The target is a bacterial glycosyltransferase family protein.

Target sequence: LELIPLFLQNPSLGMVGVIGAENVPDNGIWWESSDCRGKVIEYRHDTYQLLSFERDRQQPEAQDYIKAAAIDGLFMATQYDVRWREDLFDGFHFYDVSQSFEFTQKGYEVGIAKQEEPWCIHQCGDHFDAETYEKAREIFLANYR

Starting binder sequence: GIEREYEFELDDDDDDDDDDEVEAAKAALAAFLDSLEVDDDLDGERILYVSISFPGRILRARQRIRR

Structure prediction before any mutation:
């Protein structure tokens, strides 16, 4: 695993994740993008299942990451200390998308790592609070659109 | 040799071991960070910041690496 060399060789790459999207739709919901990338193993109800957003035109050996507009908070590695917008997002929604935008606004790239095998197991919770999500989405749209 | 130092921060207010999931997440993250290869030409120190999430929690770590 060559995450540290990846950052050393790419000073403009500020942050890397394992799953995300090359673009974020107008409504702010990255997983509704037509250009999601990456993979994770999902763990639900004592079973493991691969979730993979791989396209026909993957570029595996030419580049060790894919440029992204947003990555998921499941895993976010950075080589620079950019402040998290905890003044806007204090829960579990959109802190990751906003951080991705903050890095891009400072002129860095955000990337999704090339993974031969999934690096991460996503433990899927049964609870999704749609009201809290919608409030965070409205804050995101107001500050980044 | 390679020296690695870690700091952990949990978003959920408690530094204490509240449950097995938090301790497992810290152990998994530390093992992952310990496994990272270091470039042969690393000169001085390097700081890596990582944030991971799991149900109801965000765990952040800082790894300071030096030769």
């Amino acid at each position: 695993l060559e995450l540290i060399p990846l950052f050393l060789q790419n000073p403009s790459l500020g942050m890397v994740g394992v799953i995300g999207a090359e673009n974020v739709p107008d409504n702010g919901i990255w997983w509704e993008s037509s250009d999601c990338r990456g993979k994770v193993i999902e763990y639900r109800h004592d079973t493991y299942q691969l979730l993979s957003f791989e396209r026909d035109r993957q570029q595996p050996e030419a580049q060790d990451y894919i440029k992204a507009a947003a990555i998921d908070g499941l895993f976010m590695a950075t080589q620079y200390d950019v402040r998290w917008r905890e003044d806007l997002f204090d829960g579990f929604h959109f802190y990751d998308v906003s951080q991705s935008f903050e890095f891009t606004q400072k002129g860095y790239e955000v990337g999704i790592a090339k993974q031969e095998e999934p690096w991460c197991i996503h433990q899927c919770g049964d609870h999704f609070d749609a009201e809290t999500y919608e409030k965070a989405r409205e804050i995101f749209l107001a500050n980044y659109r | 040799g390679i020296e690695r130092e870690y700091e952990f921060e949990l978003d959920d207010d408690d530094d204490d071991d509240d449950d097995d999931e938090v301790e497992a997440a810290k152990a998994a993250l530390a093992a992952f960070l310990d496994s990272l290869e270091v470039d042969d030409d690393l000169d001085g120190e390097r700081i890596l910041y990582v944030s991971i999430s799991f149900p109801g929690r965000i765990l952040r770590a800082r790894q300071r690496i030096r030769r």

Nothing here is measured: all structures and effects on binding are computed predictions.

## F32L, R46E, I47K

In simulations, the F32L/R46E/I47K variant is predicted to bind far less favorably than the parent sequence, here the starting binder. In the parent, helix residue F32 packs against target L1 and F75. On the second strand, R46 contacts target L8 and hydrogen bonds to target Q79, while I47 makes little contact. The variant has no reliable placement, so its new contacts are unknown.

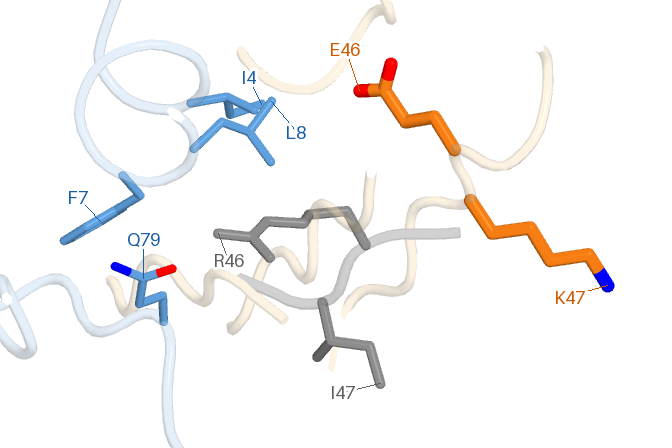
I47K and R46E, overlaid on the parent's pose near target I4, F7, L8 and Q79, with old side chains gray, new ones orange and target residues blue. Throughout, dashed lines are the polar contacts of just the one model drawn; some don't hold up in repeat predictions, and the text doesn't count them.

## S53Q, I58T, R60G

Introducing S53Q, I58T and R60G is predicted to lower binding sharply. Binder S53 pairs through its backbone with target G73 and L74. On the third strand, I58 meets target F92 and Y95, and R60 lies against target W84 while forming a salt bridge with target E86. Threonine is smaller and more polar than isoleucine, and glycine has no side chain, which may explain why the model cannot position this variant confidently.

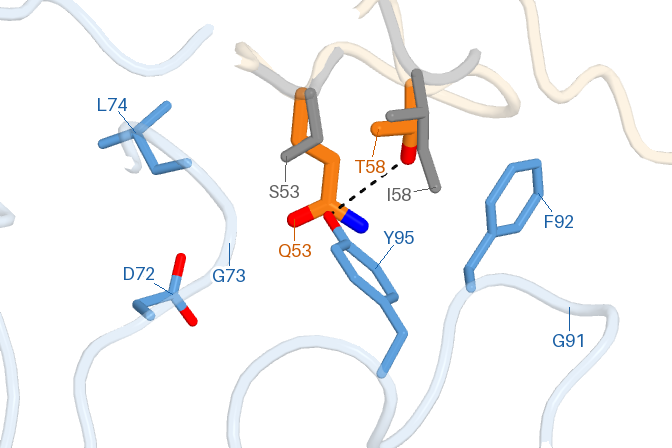
S53Q and I58T near target G73, L74, F92 and Y95.

## L48I

In the model, L48I seems inconsequential for binding. On the binder's second strand, isoleucine keeps leucine's contact with target F7 and also reaches target I4. This nonpolar patch apparently accepts either isomer. L48 is retained.

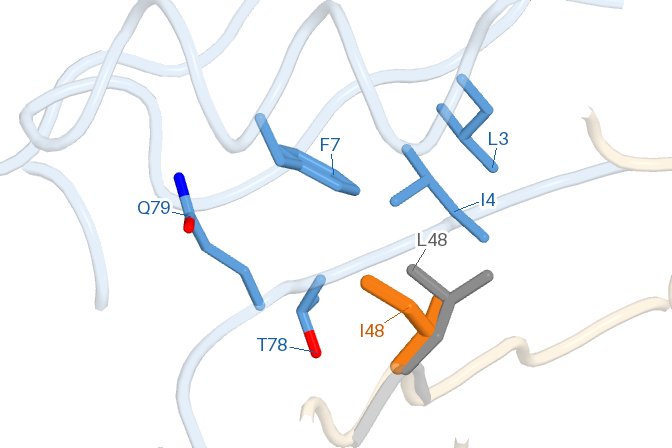
L48I near target L3, I4 and F7.

## F32T, L48P, R60Q

Binding is modelled for F32T, L48P and R60Q, which together hurt it severely. No dependable pose emerges. The mutations remove the ring against target F75 and the charge facing target E86, and put proline, which lacks a backbone NH, into the strand that pairs with the target. Any of these could be responsible.

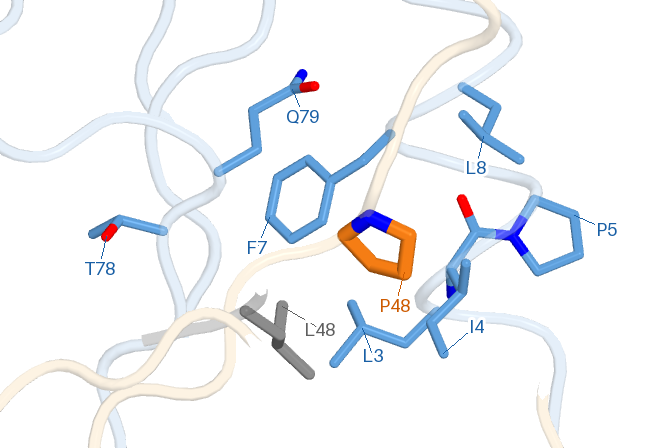
L48P, overlaid on the parent's pose near target L3, I4 and F7.

## E21K

According to the prediction, the E21K variant binds about as well as the parent sequence. Binder E21, in the helix, only grazes target Q123, and lysine finds no lasting partner. The position seems too peripheral for charge reversal to matter, and E21 stays.

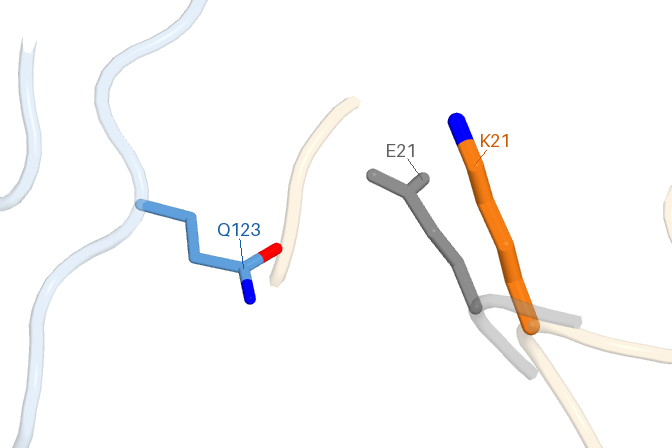
E21K near target Q123.

## D12S, L42F

In simulations, the D12S/L42F variant is predicted to bind more favorably than the parent sequence. Neither original residue contacts the target consistently. Now the loop residue F42 packs against target L8, and S12, on the first strand, brushes target F92. Binder D13 also gains contact with that ring, and binder S53 adds a hydrogen bond to the backbone of target L74. Added nonpolar packing may help, though the mutations are not separated. Both are carried forward.

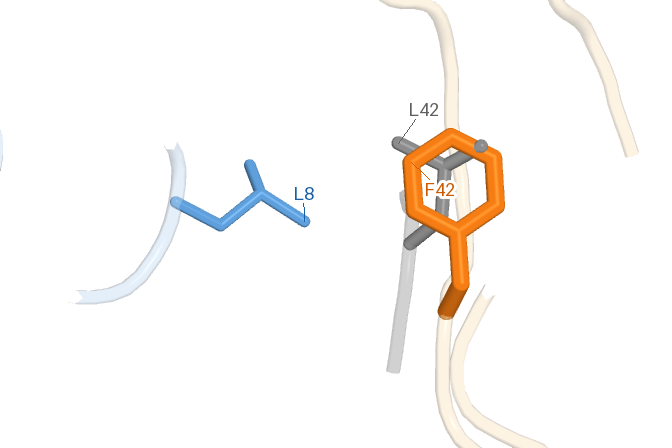
L42F near target L8.

## D13A, S53L, R57G

Introducing D13A, S53L and R57G is expected to raise binding. Binder A13 rests on target F92 as aspartate did, and position 57 remains at that ring's margin. Binder L53 preserves backbone pairing with target G73 and L74 but loses serine's additional hydrogen bonds. The contacts do not explain the gain, although removing charged loop residues beside a nonpolar ring might. All three mutations join the parent sequence.

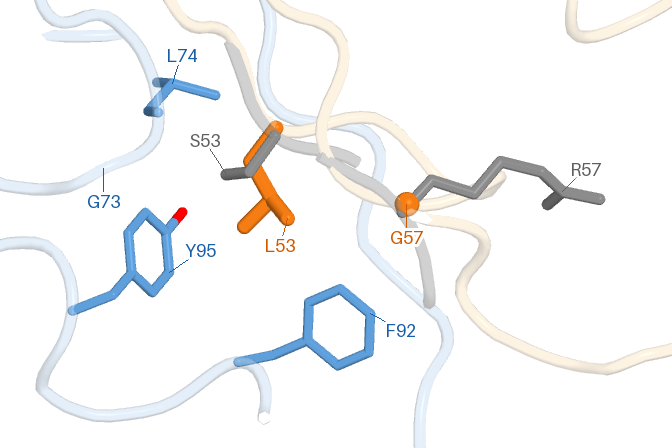
S53L and R57G near target G73, L74, F92 and Y95.

## A13D, G57R

Placed in the parent sequence, A13D and G57R seem unfavorable to predicted binding. These reversions leave contacts with target F92 essentially unchanged. Because binder L53 remains, the result suggests that A13, G57 or both contribute to the preceding gain, perhaps through lower polarity or a more suitable loop shape.

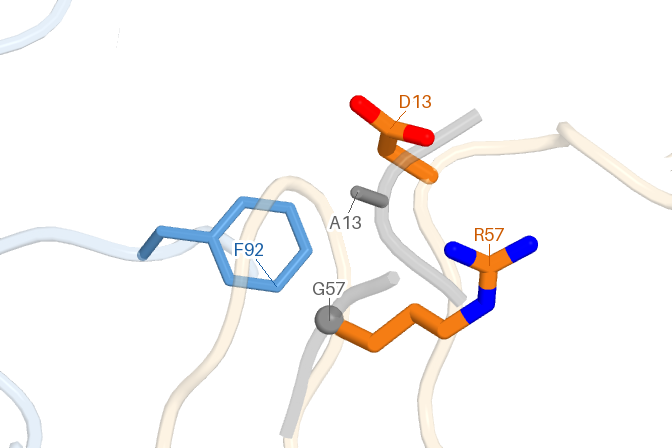
A13D and G57R near target F92.

## R46Q, R60Q, I65Y

Binding is computed for R46Q, R60Q and I65Y, which jointly hurt it greatly. Binder Q46 loses the hydrogen bond to target Q79 and only skims target L8. Binder Q60 loses the salt bridge to target E86 and most contact with target W84. On the third strand, Y65 fails to maintain isoleucine's packing against target I4. Gains by binder F32 and E37 apparently cannot offset three weakened sites.

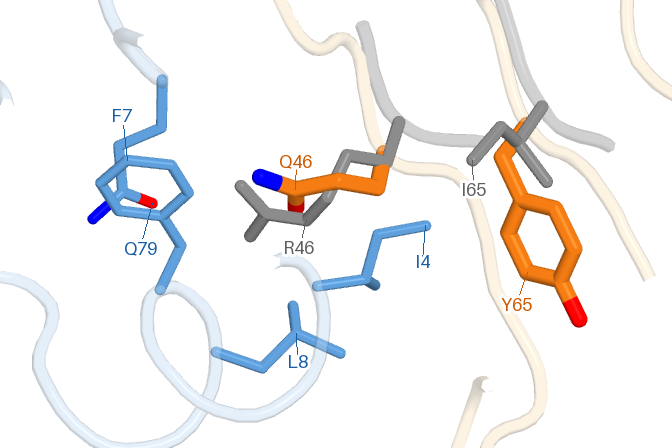
R46Q and I65Y near target I4, F7, L8 and Q79.

## Y49H

According to the prediction, the Y49H variant binds worse than the parent sequence. Binder Y49, on the second strand, pairs through its backbone with target T78 and spreads across target Q79, Y80 and D81. Histidine keeps the pairing but packs only against D81. Its smaller, more polar ring probably covers this loop less effectively.

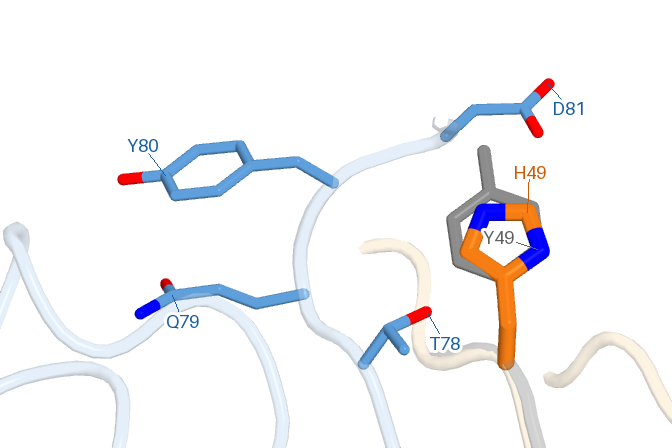
Y49H near target T78, Q79, Y80 and D81.

## L53M, R60K

In simulations, the L53M/R60K variant is predicted to bind less favorably than the parent sequence. Binder M53 keeps the backbone pairing and adds packing on target G73, while K60 retains both target W84 contact and the salt bridge. Binder E9 and D11, however, now lie near target E86. Repulsion between these acids may contribute, but the cause is uncertain.

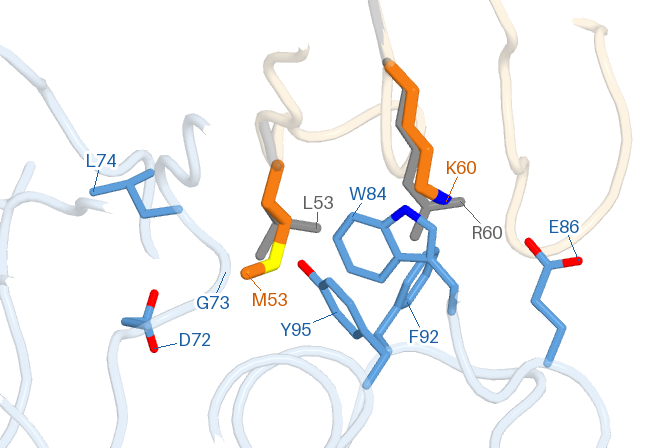
L53M and R60K near target G73, L74, W84 and E86.

## I52L, L53A, R60E

Introducing I52L, L53A and R60E is predicted to lower binding. Binder position 52 contacts the target only lightly with either side chain. Binder A53 packs on target L74 but loses its backbone bond to target G73. Binder E60 gives up both target W84 and E86, as might be expected when an acid replaces the positive half of a salt bridge.

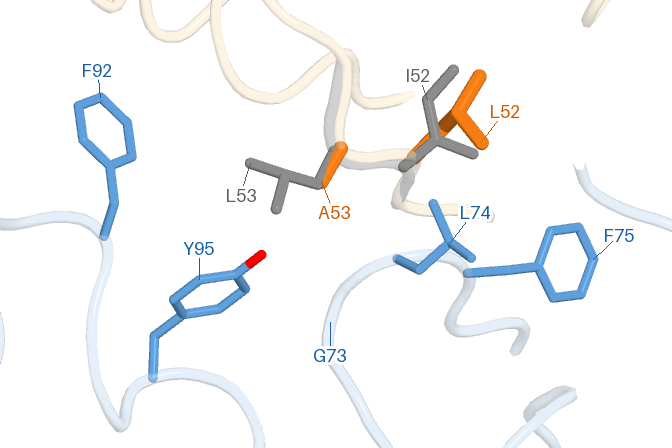
L53A and I52L near target G73, L74 and F75.

## D39P

In the parent sequence, D39P seems favorable to modelled binding. At this stage the binder's loop aspartate makes only glancing contact with target P5, whereas proline packs against both P5 and L8 of the target helix. A nonpolar ring plausibly suits this surface better than a carboxylate and may also stiffen the loop. D39P is carried forward.

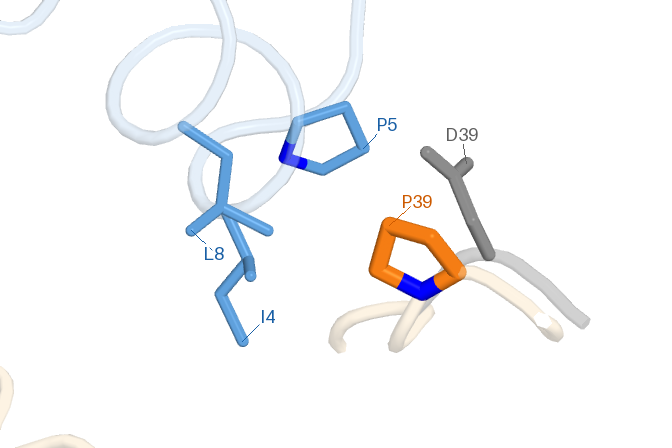
D39P near target I4, P5 and L8.

## A13F, R60W

Binding is modelled for A13F and R60W, which together hurt it. Binder F13 contacts target F92, as alanine already does. Binder W60 packs against target W84 and Y95 but cannot form the salt bridge. Binder S51 also loses contact with target W84, and binder L53 its backbone bond to target G73. The added aromatic bulk seems not to repay these losses.

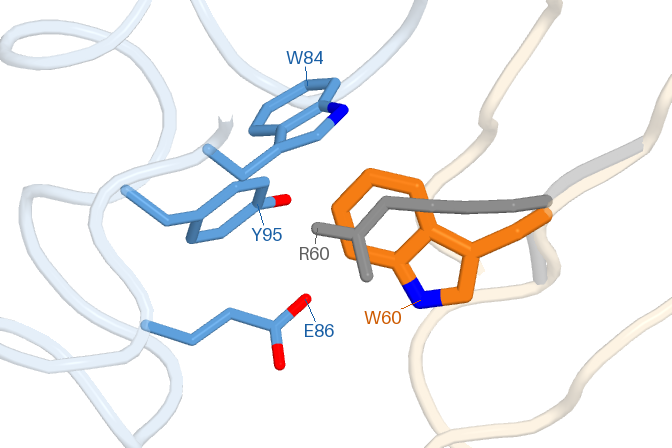
R60W near target W84, E86 and Y95.

## L48S, L53F

According to the prediction, the L48S/L53F variant binds far worse than the parent sequence. Binder S48 abandons leucine's packing on target L3 and F7, and neighboring Y49 loses target Q79. Binder F53 keeps its backbone pairing and gains target F92. A small polar residue leaving the hydrophobic patch uncovered is the likelier cause, though it is not tested alone.

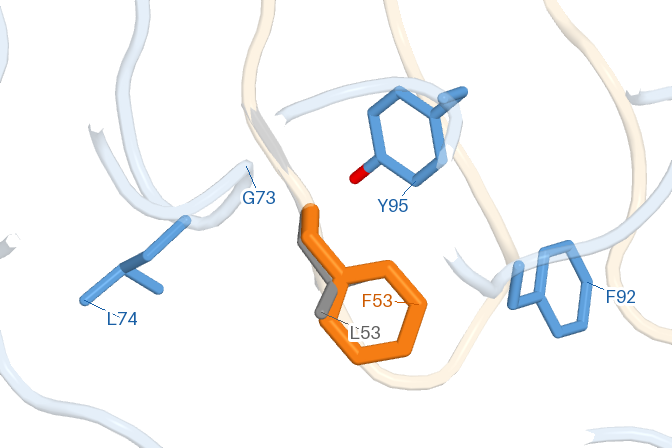
L53F near target G73, L74, F92 and Y95.

## R46I

In simulations, the R46I variant is predicted to bind less favorably than the parent sequence. Isoleucine still packs against target L8 but cannot hydrogen bond to target Q79. Arginine appears to serve both needs, with a nonpolar stem and a hydrogen-bonding tip at the end of a long reach.

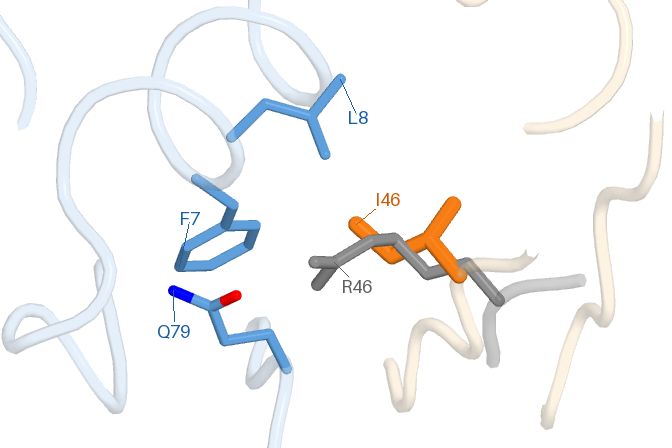
R46I near target F7, L8 and Q79.

## D11V, R46I, Y49H

Introducing D11V, R46I and Y49H is expected to lower binding. Binder I46 again lacks the bond to target Q79, and H49 again packs only against target D81. On the first strand, V11 loses aspartate's faint contact with target D90 and F92. The other two mutations are each unfavorable alone, so the effect of D11V remains unclear.

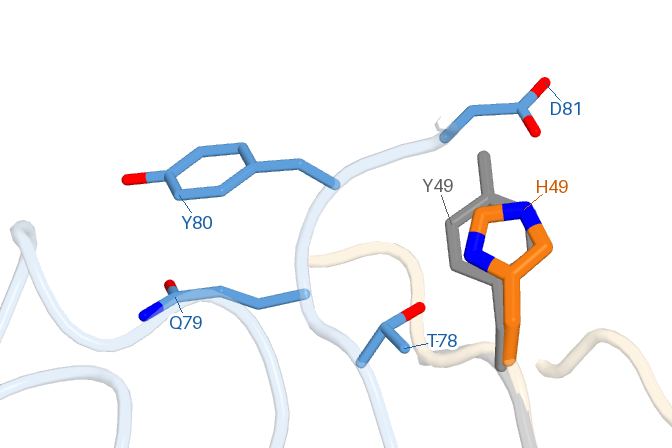
Y49H near target T78, Q79, Y80 and D81.

## E37Y, Y49W, G57E

Together, E37Y, Y49W and G57E seem unfavorable to predicted binding. In a binder loop, Y37 trades a backbone hydrogen bond and a like-charge contact with target E2 for backbone pairing with target L1 and packing on target P5. Binder W49 still covers target Q79 through D81 but no longer packs on target T78. Binder E57 returns a charge to the margin of target F92. These small shifts offer no clear explanation.

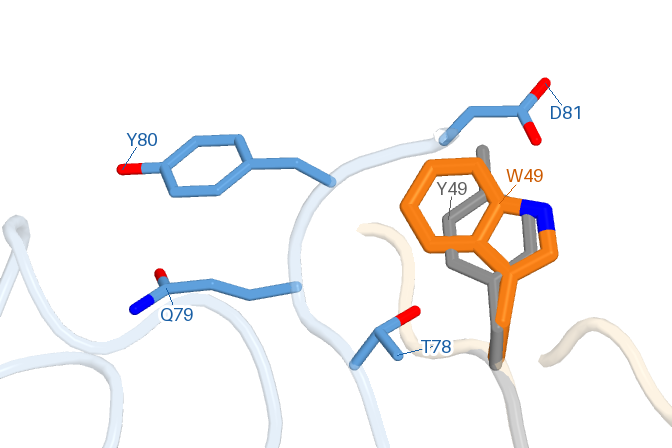
Y49W near target T78, Q79, Y80 and D81.

## Final design and target preferences

The best design carries D12S, D13A, D39P, L42F, S53L and R57G. It is predicted to bind far better than the starting binder, with a confidently modelled interface.

Final binder sequence: GIEREYEFELDSADDDDDDDEVEAAKAALAAFLDSLEVPDDFDGERILYVSILFPGGILRARQRIRR

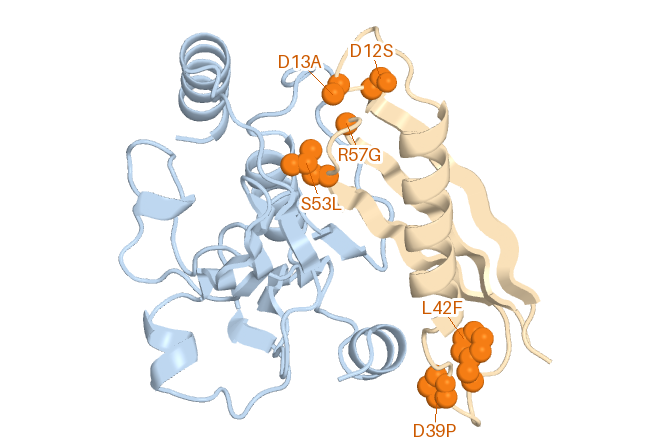
The final complex, with the target pale blue, the binder pale orange and side chains that differ from the start as orange spheres.

The predictions favor a binder strand whose positions 49, 51 and 53 pair through the backbone with target T78, M76, L74 and G73. Nonpolar side chains flank it: binder F32 and V50 cover target F75, and binder I58 meets target F92 and Y95. Binder L36, P39, I65 and leucine or isoleucine at 48 cover the target's first helix. Of these, only P39 and position 48 are examined by single mutations.

Binder position 46 favors arginine over isoleucine for reaching target Q79, and position 49 favors tyrosine over histidine against target Q79 through D81. Arginine at binder position 60 suits target W84 and E86. Every replacement there fares worse, even lysine, although always alongside other mutations. Near target F92, the small, uncharged binder pair A13 and G57 is preferred to aspartate and arginine.

The predictions argue against proline in the pairing strand, small polar residues on the hydrophobic patches, and acids facing target E86, though each of these inferences rests on combined mutations.